Changes to a minibinder against Regulator of ribonuclease activity A

The target is Regulator of ribonuclease activity A, from Gammaproteobacteria.

Target sequence: MEYNTSALCDIYLDQVDVVEPMFSNFGGCASFAGQITTIKCYEDNGLIRETLEQDGLGRILLIDGGGSLRRALIDAELAALAEENEWEGIVVYGSVREVDELEEMSIGIQAIASIPVGATSQGIGEVDIPVNFGGVTFLPEDYLYADNTGIIISQEPLSADLGEEEEDELL

Starting binder sequence: MSPAERRRVARNRRYLAEIDREFARGGTITPADKERARRKILHLLRVLKGDDSPEAVAERDALRDLHRWVMAQ

Predicted starting complex, target first:
Amino acid sequence: MEYNTSALCDIYLDQVDVVEPMFSNFGGCASFAGQITTIKCYEDNGLIRETLEQDGLGRILLIDGGGSLRRALIDAELAALAEENEWEGIVVYGSVREVDELEEMSIGIQAIASIPVGATSQGIGEVDIPVNFGGVTFLPEDYLYADNTGIIISQEPLSADLGEEEEDELL
Amino acid sequence: MSPAERRRVARNRRYLAEIDREFARGGTITPADKERARRKILHLLRVLKGDDSPEAVAERDALRDLHRWVMAQ
Repeated sequence: MEYNTSALCDIYLDQVDVVEPMFSNFGGCASFAGQITTIKCYEDNGLIRETLEQDGLGRILLIDGGGSLRRALIDAELAALAEENEWEGIVVYGSVREVDELEEMSIGIQAIASIPVGATSQGIGEVDIPVNFGGVTFLPEDYLYADNTGIIISQEPLSADLGEEEEDELL
Repeated sequence: MSPAERRRVARNRRYLAEIDREFARGGTITPADKERARRKILHLLRVLKGDDSPEAVAERDALRDLHRWVMAQ
């Protein structure tokens, strides 16, 4: 396990924003972290596709989908694209689909629901803007940490070396 | 090993092969790649822990050498 949001909160509570507990893990990697790239879009995943086609550089794509439960913004094809292009994860204020395939991917995927209906792909929305959901304002390049307990955000990187004794044993 | 873990191992090996090429040619890596490489090395060492096959022993030794170089960057 690489990240523990409970342990990070025990140390950094006054430096983090805690996202309201409305998300579930759909990906094969429940513990993940990275700097975010933000998108705001509504029932349209064209910008999501364009963004995931770029080198992720270990970042997380954070999507304000308006909380729509009507059309899935992320499917297996987009998740595979994210995995191939070195994204660490995707967080969707909205829906996903093809969840059996998502759980086999080696990235983090959190969303509020699943729905089998897909989104349009016209490229409508905005990239690299502040977004607000879950009681938190997310700024581009904030640091996100997620696991099965929850999601936290920090403006500064937190110490990720919580298992230094384990590291000594491996090395 | 689950399908997701197999994909993660393969992905991490691919990334570290690129880092290892920088090591072999006496190059450098960015601070961001230093941290990414460190995490991925430790992940693979954890996956290989307790595997006594000659292949796993060799890979762990190579990962430890790479870790030493990465941390010196």

Every structure and outcome here is a computed prediction of the interface, and none is a laboratory measurement.

1. Met71→Lys changes a residue in the binder's third helix that has no steady contact with the target. The mutant ranks lower than the starting design, which remains the reference. It has no reliable placement on the target, and the contacts do not explain why.

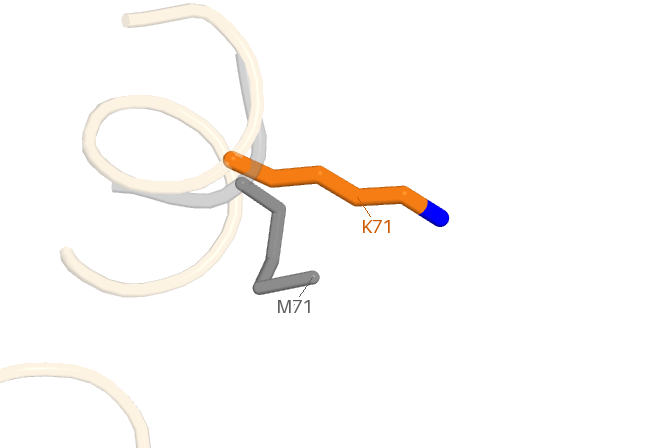
Met71→Lys, with no target residue close enough to draw; close-ups show the old side chain in gray, the new one in orange and target residues in blue. The close-ups each come from a single predicted structure, whose polar contacts are dashed; the text counts only contacts that most of the models share.

2. Leu45→Tyr replaces a second-helix leucine that rests against the target's Leu170. The change is computed to be unfavorable, and the binder's position becomes uncertain. A larger ring with a polar tip may fit this hydrophobic contact less well.

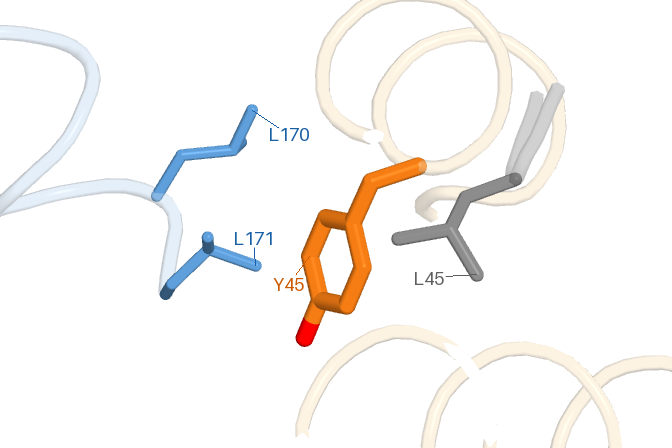
Leu45→Tyr beside the target's Leu170 and Leu171.

3. Arg8→Thr shortens a first-helix side chain that lies against the target's Ser106. This mutant ranks lower, with no dependable binding mode. Threonine probably lacks the reach, and it also gives up a positive charge facing an acidic target.

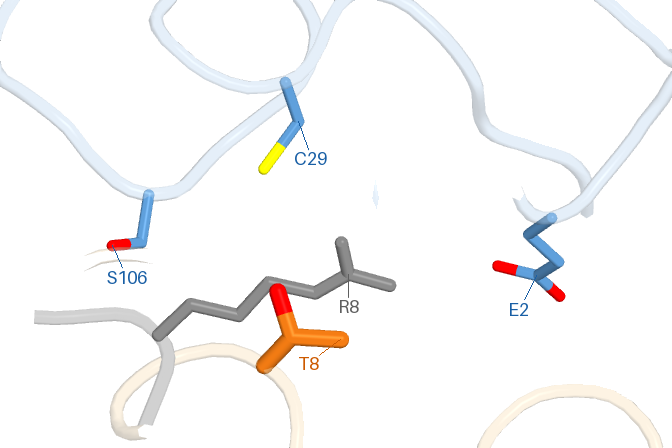
Arg8→Thr with the target's Glu2, Cys29 and Ser106.

4. Arg7→Val alters the neighboring arginine, which forms a salt bridge with the target's Glu83. The result is computed to be unfavorable, and no clear complex emerges. Valine cannot pair with a carboxylate, and its branched side chain suits helices poorly, so either effect could contribute.

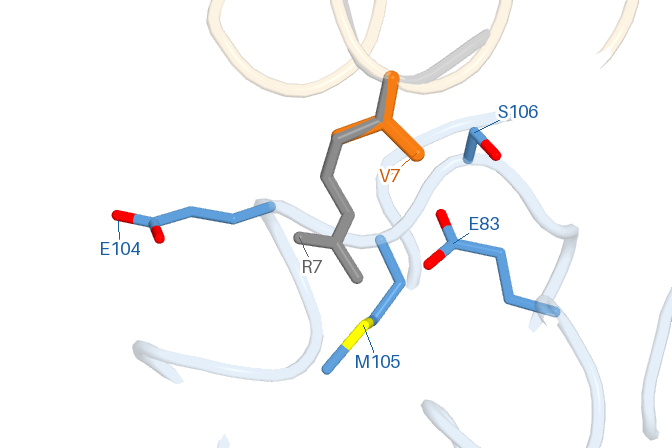
Arg7→Val near the target's Glu83, Glu104 and Ser106.

5. His67→Tyr exchanges a third-helix ring that touches the target's Leu171. The mutant ranks higher and becomes the reference. Tyr67 keeps that contact, and its larger ring may cover the leucine better. The first helix also adjusts: Arg7 hydrogen-bonds to the backbone of target Glu104, while Arg8 meets Cys29 and bonds to the Ser31 backbone. The binder's Ala4 leaves Glu104, and its Arg11 loses Glu88 and the Trp87 backbone, so the gain need not be purely local.

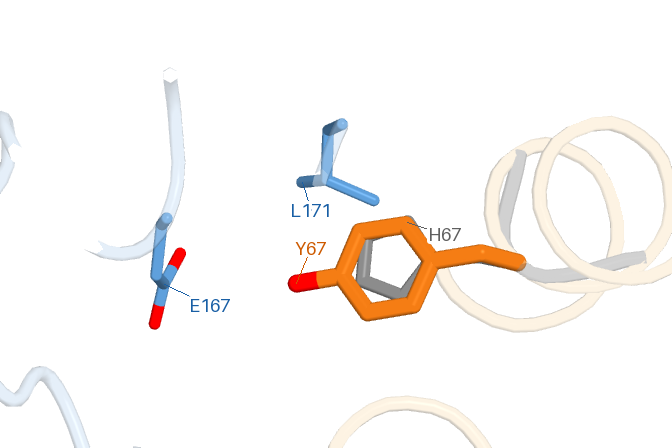
His67→Tyr beside the target's Glu167 and Leu171.

6. Arg11→Thr replaces a first-helix arginine that lies against target Glu86, pairs with its charge, and hydrogen-bonds to the side chain and backbone of Ser106. The mutant ranks far lower and cannot be placed reliably. Threonine is likely too short to span these partners, and it carries no charge.

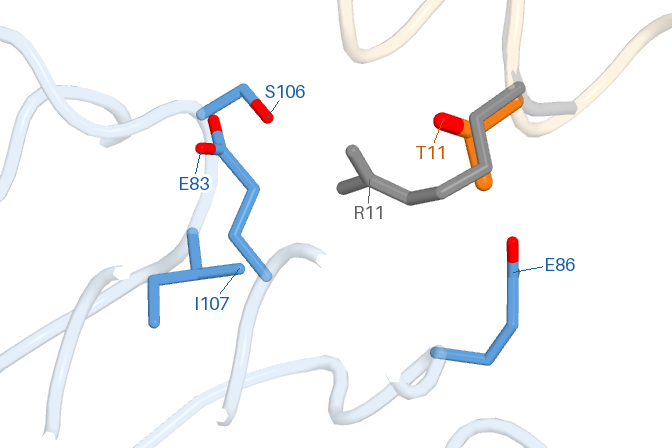
Arg11→Thr with the target's Glu83, Glu86 and Ser106.

7. Arg8→Glu reverses the charge of a residue that now touches target Cys29, bonds to the Ser31 backbone and forms a salt bridge with Glu88. The change is computed to be strongly unfavorable, leaving the docking unresolved. Glutamate would probably repel Glu88. Together with the threonine mutant, this suggests a need for a long, positive hydrogen-bond donor.

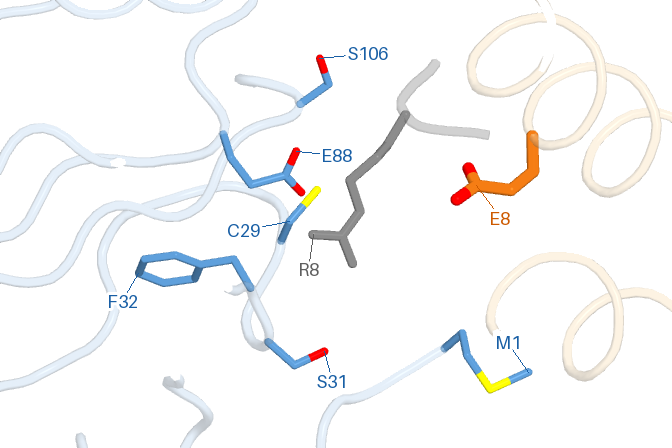
Arg8→Glu among the target's Cys29, Ser31 and Glu88.

8. Arg38→Lys keeps the charge of a second-helix residue that, in the reference, touches target Ser159 and hydrogen-bonds to its backbone. The mutant ranks much lower, without a trustworthy pose. Positive charge alone evidently does not suffice, and lysine may take up room without reproducing arginine's bonding geometry.

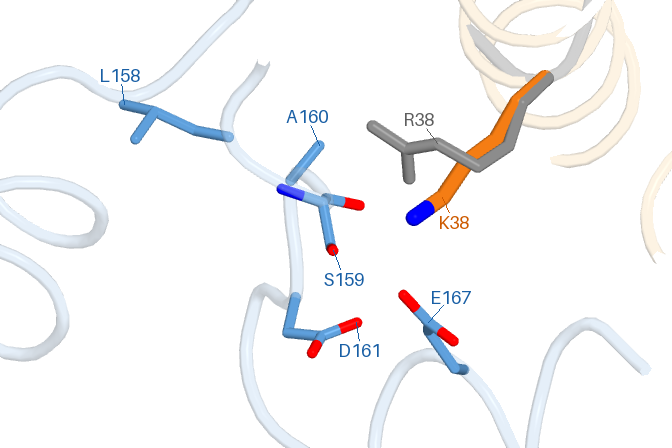
Arg38→Lys near the target's Ser159, Ala160 and Glu167.

9. Arg11→His puts a ring in place of the arginine that engages target Glu86 and Ser106. This is computed to be highly unfavorable, and the binder finds no settled position. Like threonine, histidine is shorter than arginine and largely uncharged at neutral pH, which may explain both results.

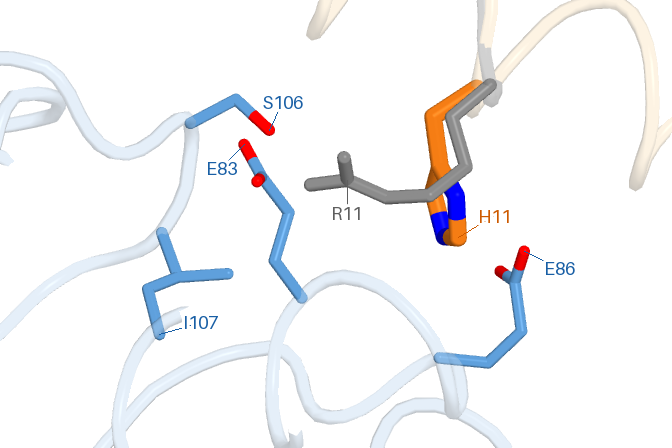
Arg11→His with the target's Glu83, Glu86 and Ser106.

10. Leu42→Tyr enlarges a second-helix residue that only grazes the target's Glu167, Leu170 and Leu171. The mutant ranks far below the reference, and its placement is doubtful. Light contact need not mean spare room: a rigid ring may crowd the end of the target chain.

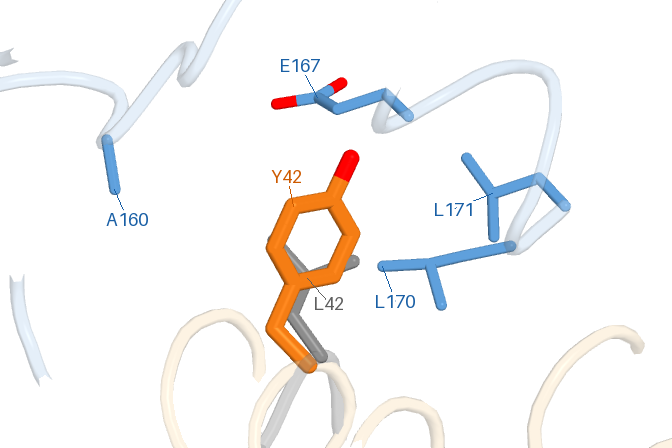
Leu42→Tyr beside the target's Glu167, Leu170 and Leu171.

11. Glu5→Asp removes a methylene group from a first-helix residue resting on target Cys29. The change is computed to be strongly unfavorable, with no well-defined complex. Lost reach and aspartate's weaker helix preference are plausible causes, though the contacts hardly explain so large a drop.

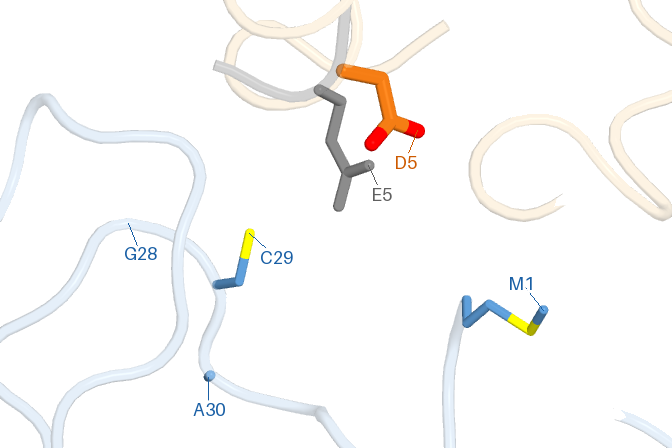
Glu5→Asp near the target's Gly28, Cys29 and Ala30.

12. His43→Arg lengthens a second-helix residue with no steady target partner. The mutant ranks lower. Arg43 hydrogen-bonds to the backbone of target Met1 and touches Tyr3, and the binder's Leu42 settles against Leu171, while its Arg11 loses packing with Glu86. These shifts do not clearly explain the result, but they show that added contacts need not improve a design.

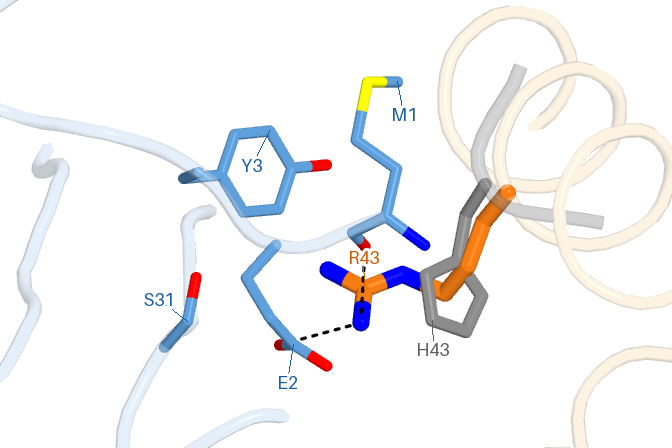
His43→Arg with the target's Met1, Glu2 and Tyr3.

13. Arg38→Ala trims to a methyl group the side chain that touches and bonds to target Ser159. The mutant ranks far higher and is carried forward as the reference, keeping Tyr67. Ala38 has no steady target contact, but the binder's Glu35 now meets Tyr143 and its Leu42 meets Leu171, while Arg11 loses packing with Glu86. A small, helix-favoring residue may let the second helix seat better. That reading also fits the lysine mutant, which kept a long side chain here.

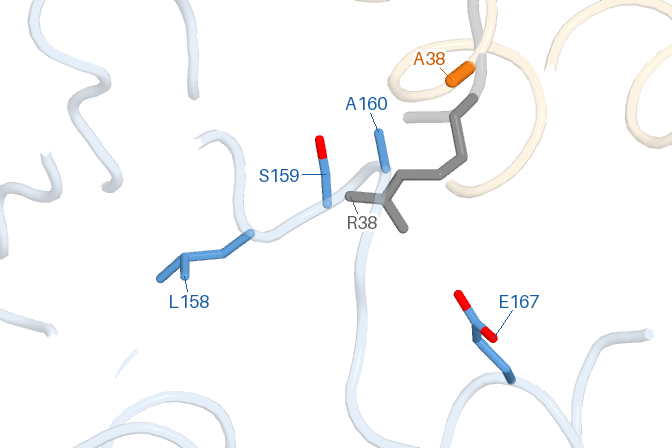
Arg38→Ala near the target's Ser159, Ala160 and Glu167.

14. Arg46→Met replaces a second-helix residue that forms a salt bridge with target Glu166 and leans on Leu170. The change is computed to be very unfavorable, and the binding mode becomes uncertain. Methionine could supply nonpolar contact but cannot pair with glutamate, so the charged group probably matters.

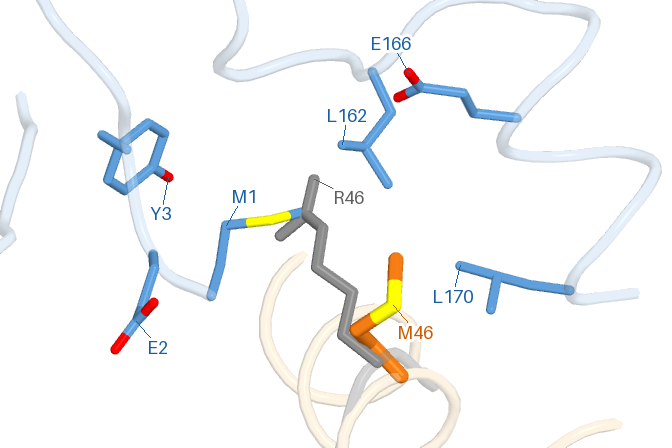
Arg46→Met with the target's Glu2, Glu166 and Leu170.

15. Asn12→Gln extends a first-helix amide that has no lasting target contact. The mutant ranks about level with the reference and is not kept. Gln12 just brushes target Glu2, while the binder's Tyr67 gains a hydrogen bond to Glu167 and its Leu42 loses Leu171. The position seems peripheral enough to accept either amide.

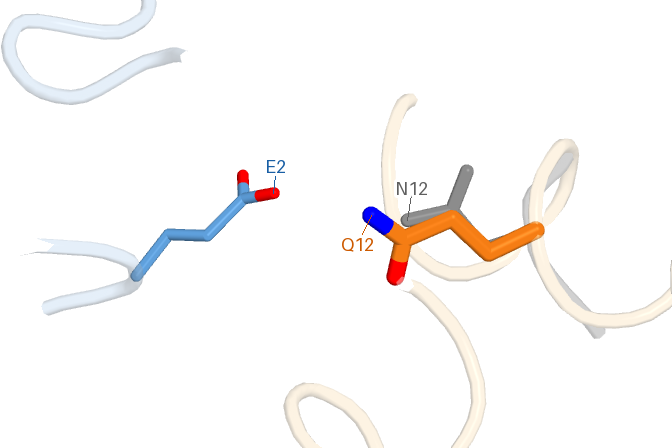
Asn12→Gln beside the target's Glu2.

16. Tyr15→Arg changes another first-helix residue without a steady target partner. It ranks much lower, with no credible placement. The interface contacts offer no explanation, although the ring may support the binder's own fold.

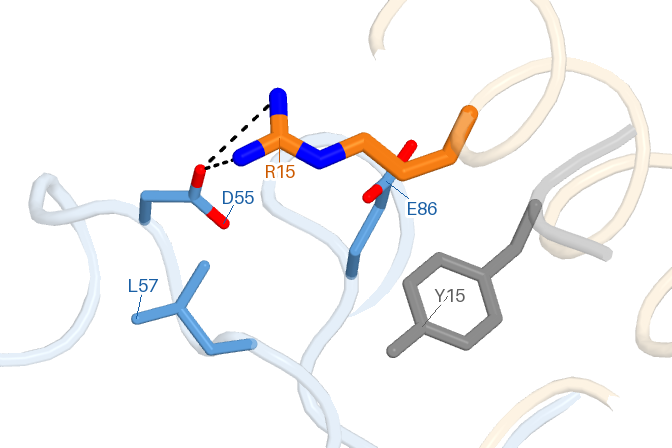
Tyr15→Arg near the target's Asp55, Leu57 and Glu86.

17. Lys40→Tyr replaces a second-helix lysine that, in the reference, forms a salt bridge with target Glu88. The change is computed to be favorable, and this mutant becomes the reference. Tyr40 both lies against Glu88 and hydrogen-bonds to it. Among the binder's arginines, Arg11 and Arg39 gain salt bridges to Glu88 as Arg8 gives up its own. Arg11 also regains packing with Glu86 but loses its bonds to Ser106. Tyrosine probably helps by adding contact surface while nearby arginines balance the charge.

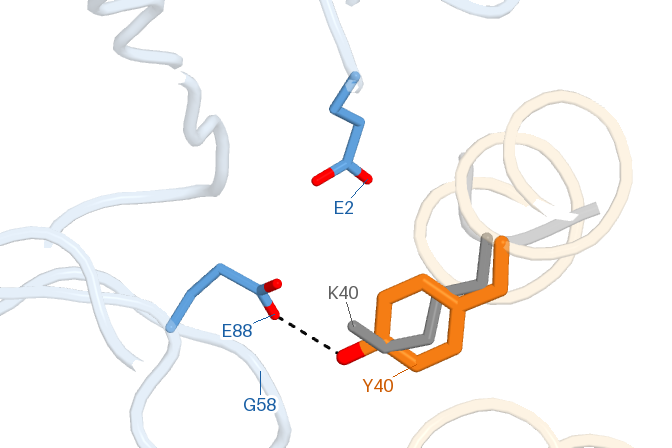
Lys40→Tyr with the target's Glu2, Gly58 and Glu88.

18. Arg21→Glu reverses a first-helix charge that makes no steady contact with the target. The change is computed to be about neutral, and the reference stands. Glu21 has no target partner either, so the position is probably too remote for its charge to matter much.

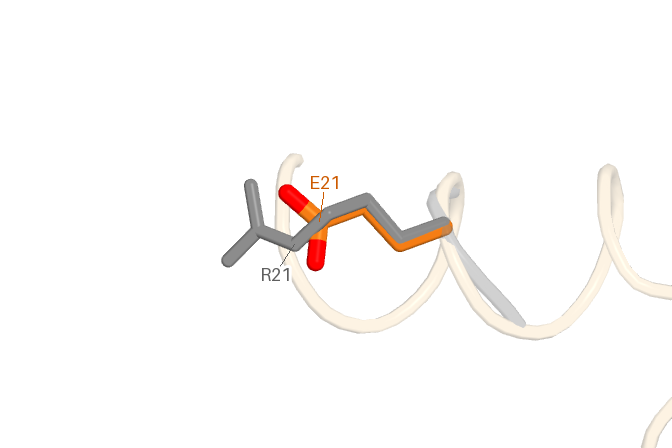
Arg21→Glu, with no target residue close enough to draw.

The best design overall combines His67→Tyr, Arg38→Ala and Lys40→Tyr. It ranks far higher than the start, and its interface is predicted with confidence.

Final binder sequence: MSPAERRRVARNRRYLAEIDREFARGGTITPADKERAARYILHLLRVLKGDDSPEAVAERDALRDLYRWVMAQ

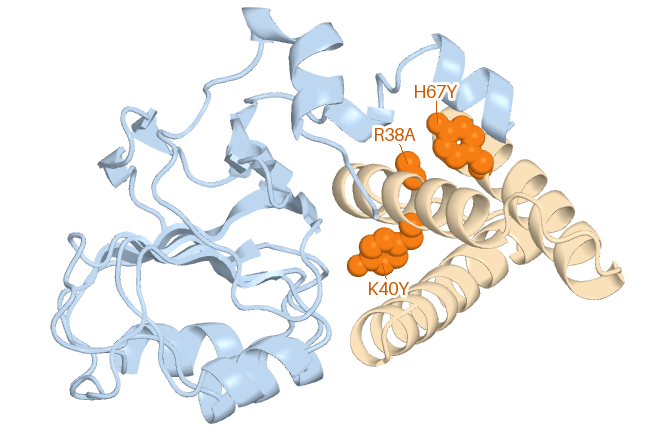
The final complex, with the target in pale blue, the binder in pale orange and the side chains that differ from the start as orange spheres.

The predictions favor a binder that meets this target's glutamates with well-placed arginines. In the final model, binder Arg7 pairs with target Glu83, Arg11 with Glu88, and Arg46 with Glu166, while Arg8 reaches Cys29 and the Ser31 backbone. Every replacement tried at these positions ranks lower. Binder Arg36 pairs with Glu86 and Arg39 with Glu2 and Glu88, though neither is tested by a change.

Tyrosine is favored where it can both pack and donate a hydrogen bond: at binder position 40 against target Glu88, and at 67 against Leu171 and Glu167. Position 38 does best with a small side chain, and leucine is preferred to tyrosine at 42 and 45, near the target's C-terminal end.

The predictions argue against shortening Glu5, making position 8 acidic, or adding positive charge indiscriminately, since basic residues at 15, 43 and 71 all rank lower. His43 and Met71 both touch the target in the final model, at Met1 and Glu2 and at Ala160 respectively, so a residue that looks idle in one model is not necessarily free to change. Only positions 12 and 21 appear indifferent to the changes tried.